Residue replacements in a nanobody against shikimate kinase

The target is shikimate kinase from Latilactobacillus: MQLILIGFMGSGKTTIARKVAHHFKSEWIDLDKYIMREQQMTINEIFAIKGQSAFRQMEFEALAKLVQEDVVIATGGGVVDDAQTRYLLEQSGIPIFYLNGSYEAHWRRVSRNDRRPLVNQLGHDGLRELYHERRPKYYRLADYTIFFQHKTPNMMLTEIEGQLPRIQKKLAKRHA

The starting nanobody, numbered sequentially along its chain: EVQLVESGGGLVQAGGSLRLSCVASGINSNFKLAAWYRQPPGNERDWVATIIGSRTAYADSVKGRFTVSRDNAKNTLYLQMNSLEPEDTATYYCWDQYNKIWGQGTLVTVSS

Predicted structure:
């Protein structure tokens, strides 16, 4: 199956992608891990050596391949910052789900992980500003928004499964 | 029904060039989001290139040597292949993402 998850860091995109893929007997990919494997570099190394714009181009190129594949994609939080990547996702005909929570809910999840250098680099106030900057871009891109607060992964899967037929019909009409 | 037919494959020496064509018949033949794939003998089908709107993306192994394009008036997707190498030997397929269809394939053989 083809399905795309978007959302700010700490939204659980990878966990939900794996659960959706298992339920529908499909493959799944974490986009950040895919890029790191292809480049043989961490995200932090890519930013330091090649720059952020090079990483955004790598995201676009990886997605230009992966939207052709029978796979569930968990995207990186920054895919919505690039206009050509937004256009690619809009034109893909693939259902896009936004995993959303309050900034505080996202912060609690990311602050537990001391291994996130970007969290340390931006700090609490910097991440809050980035969250608010990105939130309207996720909302506009998504076919459906799931609020993850007070939901189990199984409840979120059930919500995704329930919305898919309506979204798939809407996407088919848009390209007719 | 939409059908895709590839052509332009053949035998070529290393360093040579070929241009593949993929002609679509039926509705929605603009190739707005489409791709080329290739299947080397005895191997899995590999992604080669994508075209979306005015934008293109390429596998690292073909960057700088291959160019994907389209002609909407002719309902045709193209793959220009330059500086061909023996490792480029494969059956080449076009793929239409919206219609979820493959072409029949065209064989490219690159001799050393």
């Amino acid at each position: 199956m083809q399905l795309i998850l978007i959302g700010f860091m700490g939204s659980g995109k990878t966990t939900i992608a794996r659960k959706v893929a298992h339920h529908f007997k499909s493959e799944w990919i974490d986009l950040d891990k895919y890029i790191m494997r292809e480049q043989q570099m961490t995200i932090n190394e890519i930013f330091a050596i090649k720059g952020q714009s090079a990483f955004r181009q790598m995201e676009f190129e990886a997605l230009a391949k992966l939207v052709q594949e029978d796979v569930v994609i968990a995207t990186g939080g920054g895919v919505v910052d690039d206009a050509q990547t937004r256009y690619l996702l809009e034109q893909s005909g693939i259902p896009i789900f936004y995993l959303n929570g309050s900034y505080e809910a996202h912060w609690r999840r990311v602050s537990r992980n001391d291994r996130r250098p970007l969290v340390n680099q931006l700090g609490h106030d910097g991440l809050r500003e980035l969250y608010h900057e990105r939130r309207p871009k996720y909302y506009r891109l998504a076919d459906y928004t799931i609020f993850f607060q007070h939901k189990t992964p199984n409840m979120m899967l059930t919500e995704i499964e329930g919305q898919l037929p309506r979204i798939q019909k809407k996407l088919a009409k848009r390209h007719a | 029904e939409v059908q895709l037919v590839e052509s332009g494959g053949g035998l070529v020496q290393a360093g040579g060039s070929l241009r593949l064509s993929c002609v679509a018949s039926g509705i929605n033949s603009n190739f707005k989001l489409a791709a080329w794939y290739r299947q080397p003998p005895g191997n899995e089908r590999d992604w080669v290139a994508t075209i979306i709107g005015s934008r293109t993306a390429y596998a690292d192994s073909v960057k700088g040597r291959f160019t994907v394009s389209r002609d909407n008036a002719k309902n045709t997707l193209y793959l220009q292949m330059n500086s061909l190498e023996p490792e480029d030997t494969a059956t080449y397929y076009c793929w239409d993402q919206y219609n979820k269809i493959w072409g029949q394939g065209t064989l490219v053989t690159v001799s050393s």

Every structure and outcome here is a computed prediction of the interface, and none is a laboratory measurement.

The starting nanobody is the template, the best design so far, against which a replacement is judged. Its T56, in CDR2, only grazes the target's F60. What does T56V do? Predicted binding is weaker, and the design has no reliable pose. Valine keeps threonine's shape but lacks its hydroxyl, which may matter to the loop, though so faint a contact does not explain the loss.

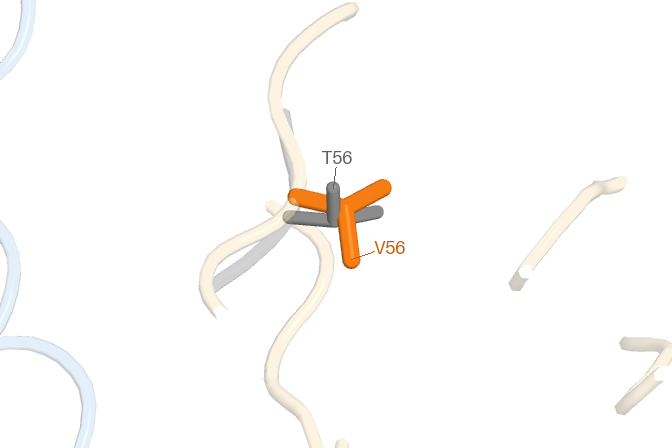
T56V, with no target residue near enough to draw; in close-ups the old side chain is gray, the new one orange and target residues blue. Throughout, dashed lines are the polar contacts of just the one model drawn; the text counts only contacts that most of the models share.

The binder's I52, also in CDR2, rests against the target's Y87, L88 and Q91. How does I52T fare? It is predicted to bind far more weakly, with no dependable placement on the target. A smaller, polar side chain probably suits this largely hydrophobic patch poorly.

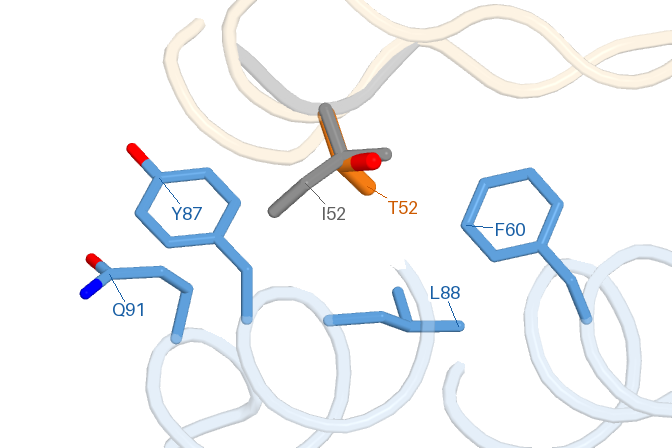
I52T laid onto the template's pose, with target residues F60, Y87, L88 and Q91.

In CDR3, Y98 lies against the target's H175. What follows from Y98N? The replacement is predicted to be very damaging, leaving the pose uncertain. Asparagine likely lacks the reach and broad face that tyrosine offers the histidine.

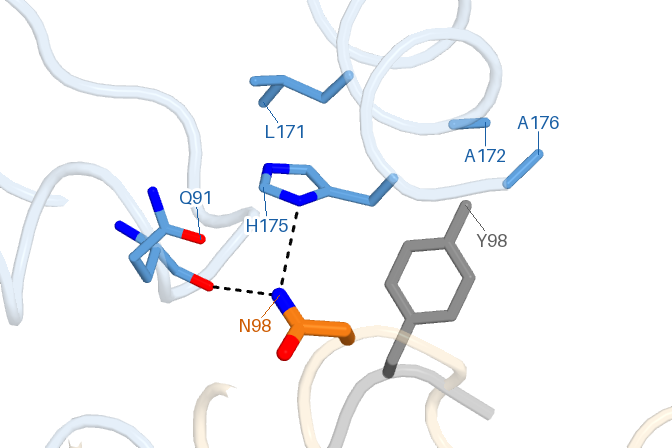
Y98N, with target residues including Q91, L171 and H175.

A35, in CDR1, contacts the target's Q68. How does A35T affect the design? Predicted binding is much weaker, and no clear pose emerges. The binder's Y37 and W95 also press on Q68, so there may be little room for a branched side chain.

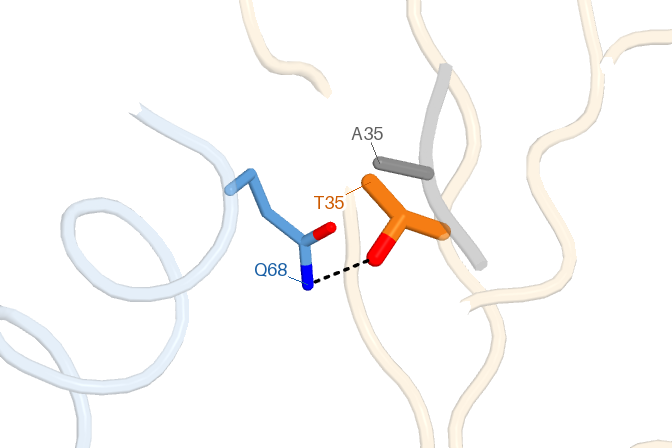
A35T, with the target's Q68.

T50, in CDR2, sits against the target's A64 and hydrogen bonds to its backbone. What happens with T50F? The design is predicted to bind far more weakly and cannot be placed with confidence. Phenylalanine cannot make that hydrogen bond, and its ring probably crowds the target's helix.

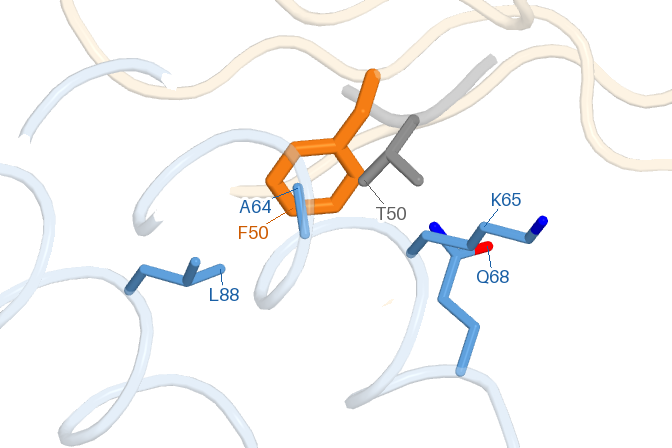
T50F, with target residues A64, K65, Q68 and L88.

G53, in CDR2, just brushes the target's Y87, while Y98 meets the target's H175. What is the effect of G53F/Y98E? The pair is predicted to be very damaging, and the pose is unresolved. Either replacement could be responsible: one adds bulk where glycine allowed flexibility, and the other removes the ring whose loss was already costly in Y98N.

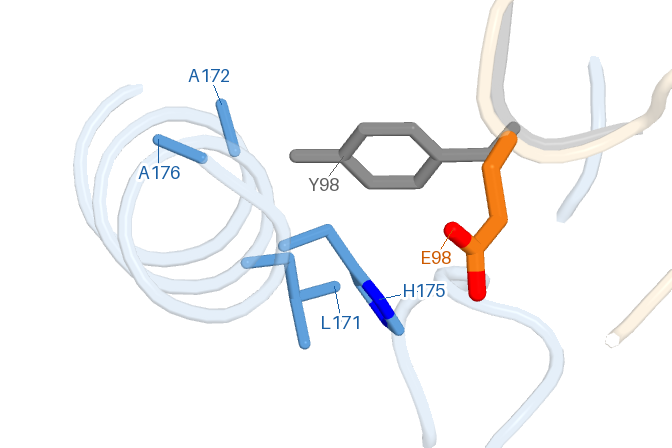
Y98E from G53F/Y98E, laid onto the template's pose, with target residues L171, A172, H175 and A176.

L33, in CDR1, nestles among the target's Q68, L88 and S92. How does L33F compare? Predicted binding is far weaker, with no trustworthy pose. Both side chains are hydrophobic, so the likely problem is fitting a larger, rigid ring into leucine's space.

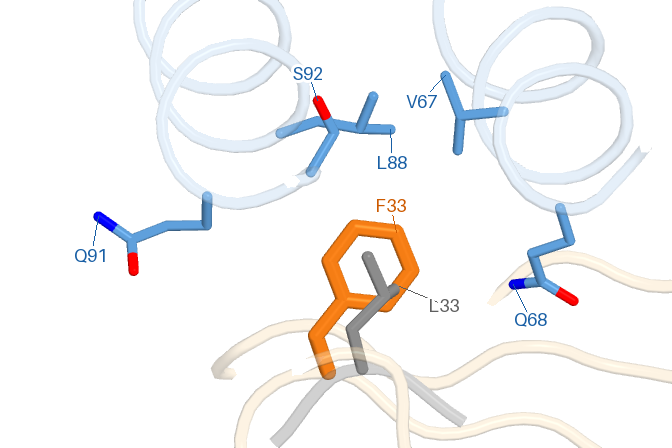
L33F, with target residues including Q68, L88 and S92.

What about A35I, which replaces the binder's alanine beside the target's Q68? It is predicted to bind much more weakly, again without a settled pose. Polar threonine and nonpolar isoleucine both fare badly here, which suggests that size or branching is the obstacle.

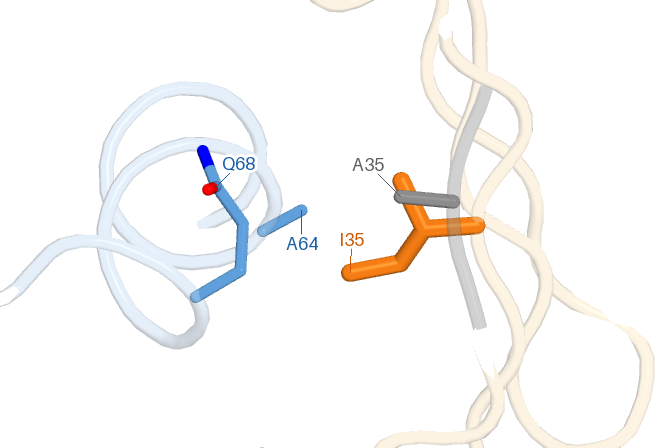
A35I, with target residues A64 and Q68.

Q97, in CDR3, hydrogen bonds to the target's Q2 and to the backbone of V67, and leans on Q68. What does Q97K bring? Predicted binding is much stronger, and this design becomes the template. K97 keeps only the bond to Q2. Elsewhere, the binder's L33 leaves Q68, and its R55 and K100 lose their hydrogen bonds to Q84 and Q2, respectively. Lysine's reach and charged tip may suit this site, but the contacts do not account for the gain.

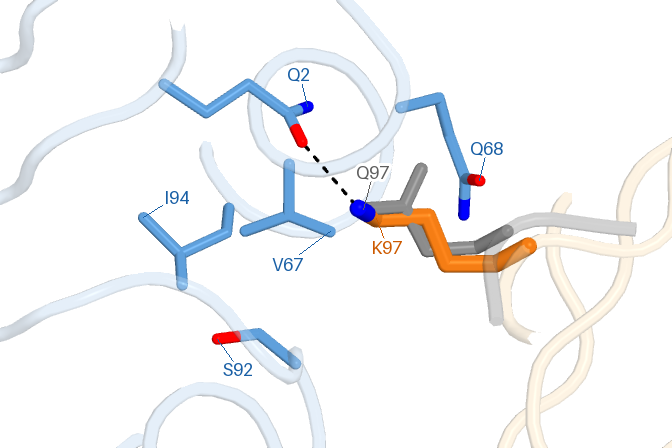
Q97K, with target residues Q2, V67, Q68, S92 and I94.

In the template carrying K97, T50 still touches the target's A64 and bonds to its backbone. How does T50L fare? It is predicted to be very damaging. L50 makes only glancing contact with A64 and L88, and the nanobody shifts. Its L33 trades the target's S92 for Y87 and Q91, W47 reaches Q68 as A35 leaves it, and K32 loses a hydrogen bond to Q91. As with phenylalanine, added bulk and the missing hydroxyl probably unseat the binder.

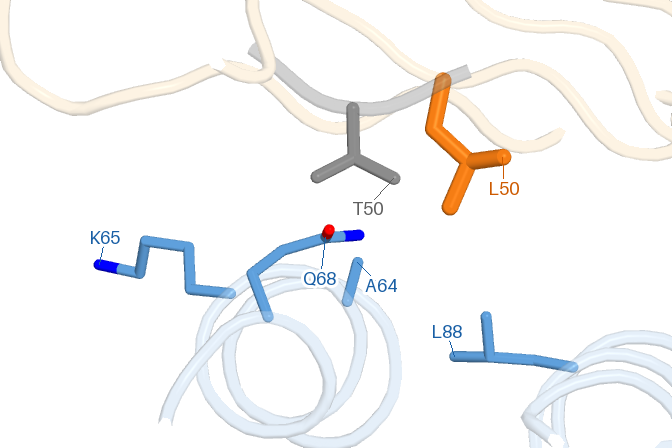
T50L, with target residues A64, K65, Q68 and L88.

T50Y/I52R alters both the threonine bonded to the target's A64 and the isoleucine lying on its Y87, L88 and Q91. What is the result? The design is predicted to bind far more weakly, and its placement is uncertain. Tyrosine may be too large despite its hydroxyl, and arginine brings charge to a hydrophobic patch, but their effects cannot be separated.

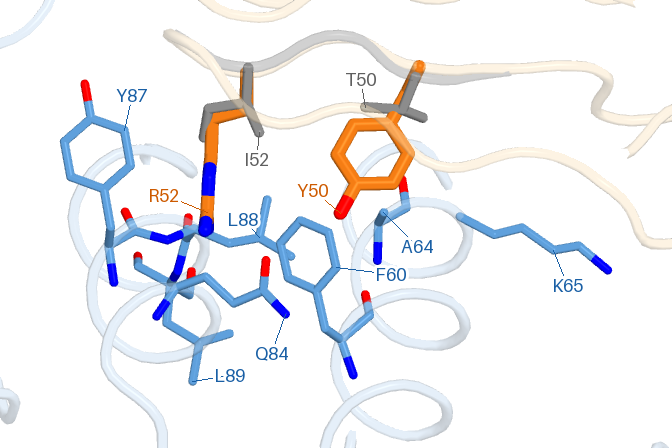
T50Y/I52R laid onto the template's pose, with target residues including F60, A64, Y87 and L88.

The template's K97 hydrogen bonds to the target's Q2. What does K97L do? Predicted binding is much weaker, and no reliable pose is found. Glutamine and lysine can both donate a hydrogen bond and leucine cannot, so this position appears to need a polar tip.

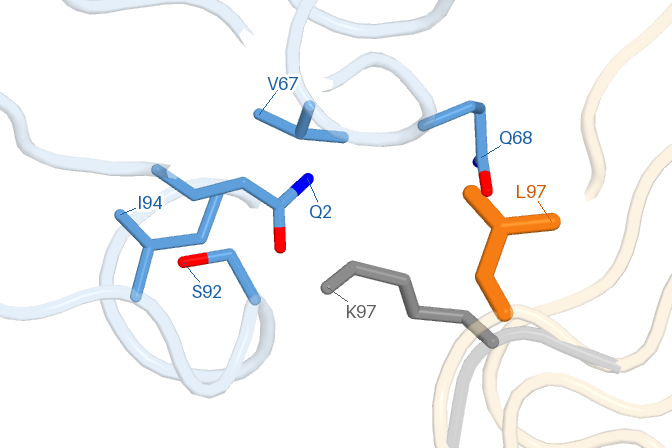
K97L laid onto the template's pose, with target residues Q2, V67, Q68, S92 and I94.

The binder's G53 has only a faint contact with the target's Y87. How does G53R turn out? The replacement is predicted to be very damaging. R53 does settle against Y87, while the binder's K32 loses its hydrogen bond to Q91. An added contact is no guarantee of improvement, perhaps because the loop depends on glycine's small size or backbone freedom.

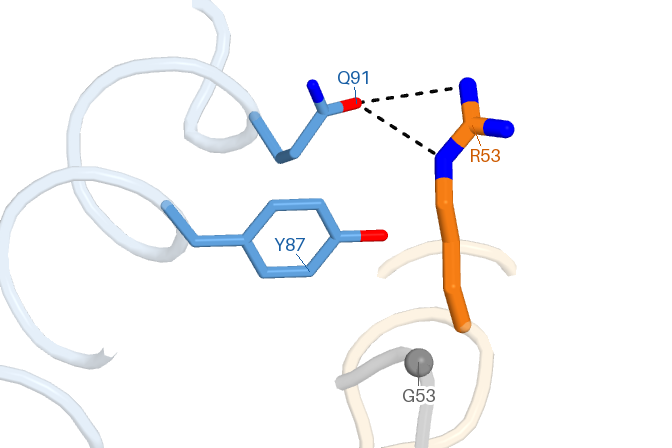
G53R, with target residues Y87 and Q91.

R55, in CDR2, lies against the target's Q84 and Y87 in the template. What follows from R55L? The design is predicted to bind more tightly and becomes the template, retaining K97. L55 contacts F60 and Q84, and a compact hydrophobic side chain plausibly suits this partly aromatic surface better than a charged one. The bond from the binder's K32 to Q91 disappears here too, so its loss alone is unlikely to explain G53R.

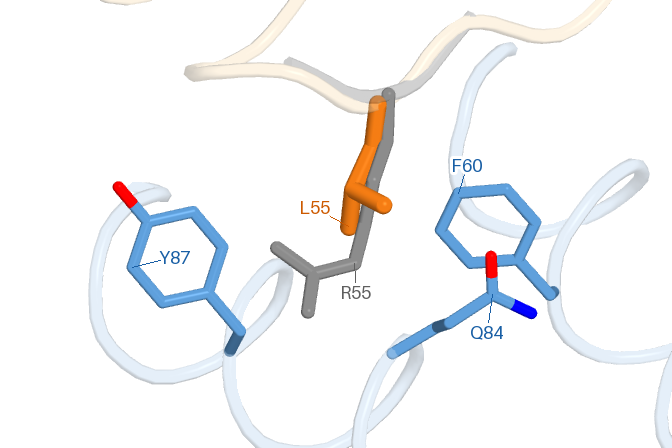
R55L, with target residues F60, Q84 and Y87.

K32, in CDR1, now has no steady contact with the target, while I52 still meets the target's Y87, L88 and Q91. What is the effect of K32F/I52V? The pair is predicted to be advantageous and is carried forward. F32 rests on Q91, and V52 keeps isoleucine's partners. The binder's L55 also reaches Y87, and its A57 reaches F60. The ring may add useful surface, and valine stays nonpolar where the similarly shaped threonine did not, but neither replacement is tested alone.

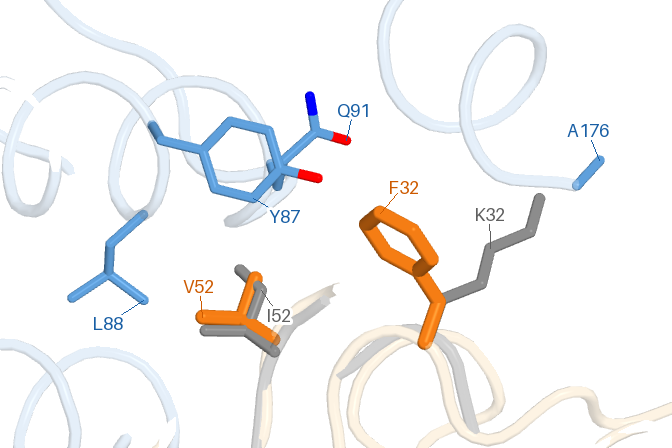
K32F/I52V, with target residues Y87, L88, Q91 and A176.

The best design overall is K32F/I52V/R55L/Q97K, which has a confidently modelled interface and is predicted to bind far more tightly than the starting nanobody: EVQLVESGGGLVQAGGSLRLSCVASGINSNFFLAAWYRQPPGNERDWVATIVGSLTAYADSVKGRFTVSRDNAKNTLYLQMNSLEPEDTATYYCWDKYNKIWGQGTLVTVSS

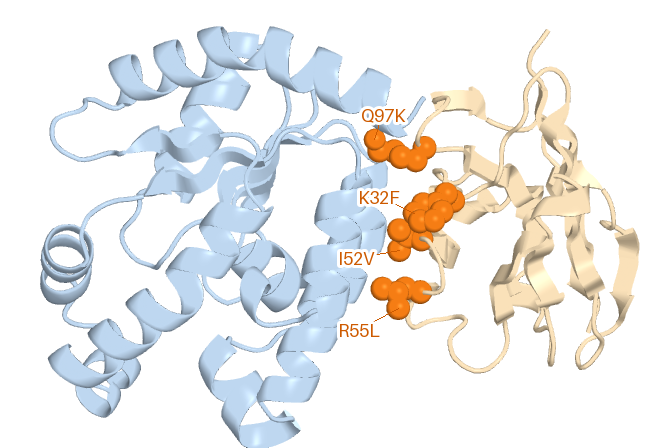
The whole final complex, with the target pale blue, the binder pale orange and side chains that differ from the start as orange spheres.

Against this target, the predictions favor a close fit around its A64 and Q68. That means a small alanine at binder position 35, beside Y37 and W95, and threonine at 50, which in the final model hydrogen bonds to both the A64 backbone and Q68. Over the target's F60, Y87, L88 and Q91, they favor modest hydrophobic side chains: leucine at 55, and isoleucine or valine at 52, the valine supported only together with F32.

In CDR3, the predictions favor lysine at 97, which in the final model bonds to the target's Q2 and S92 backbone, and tyrosine at 98, against its Q91 and H175. The binder's W47 on the target's A64 and K65, and its K63 salt bridge to E61, also contribute contacts but are never varied. The predictions disfavor extra bulk at binder positions 33, 35, 50 and 53, a polar side chain at 52, valine at 56, a nonpolar one at 97, and loss of the ring at 98.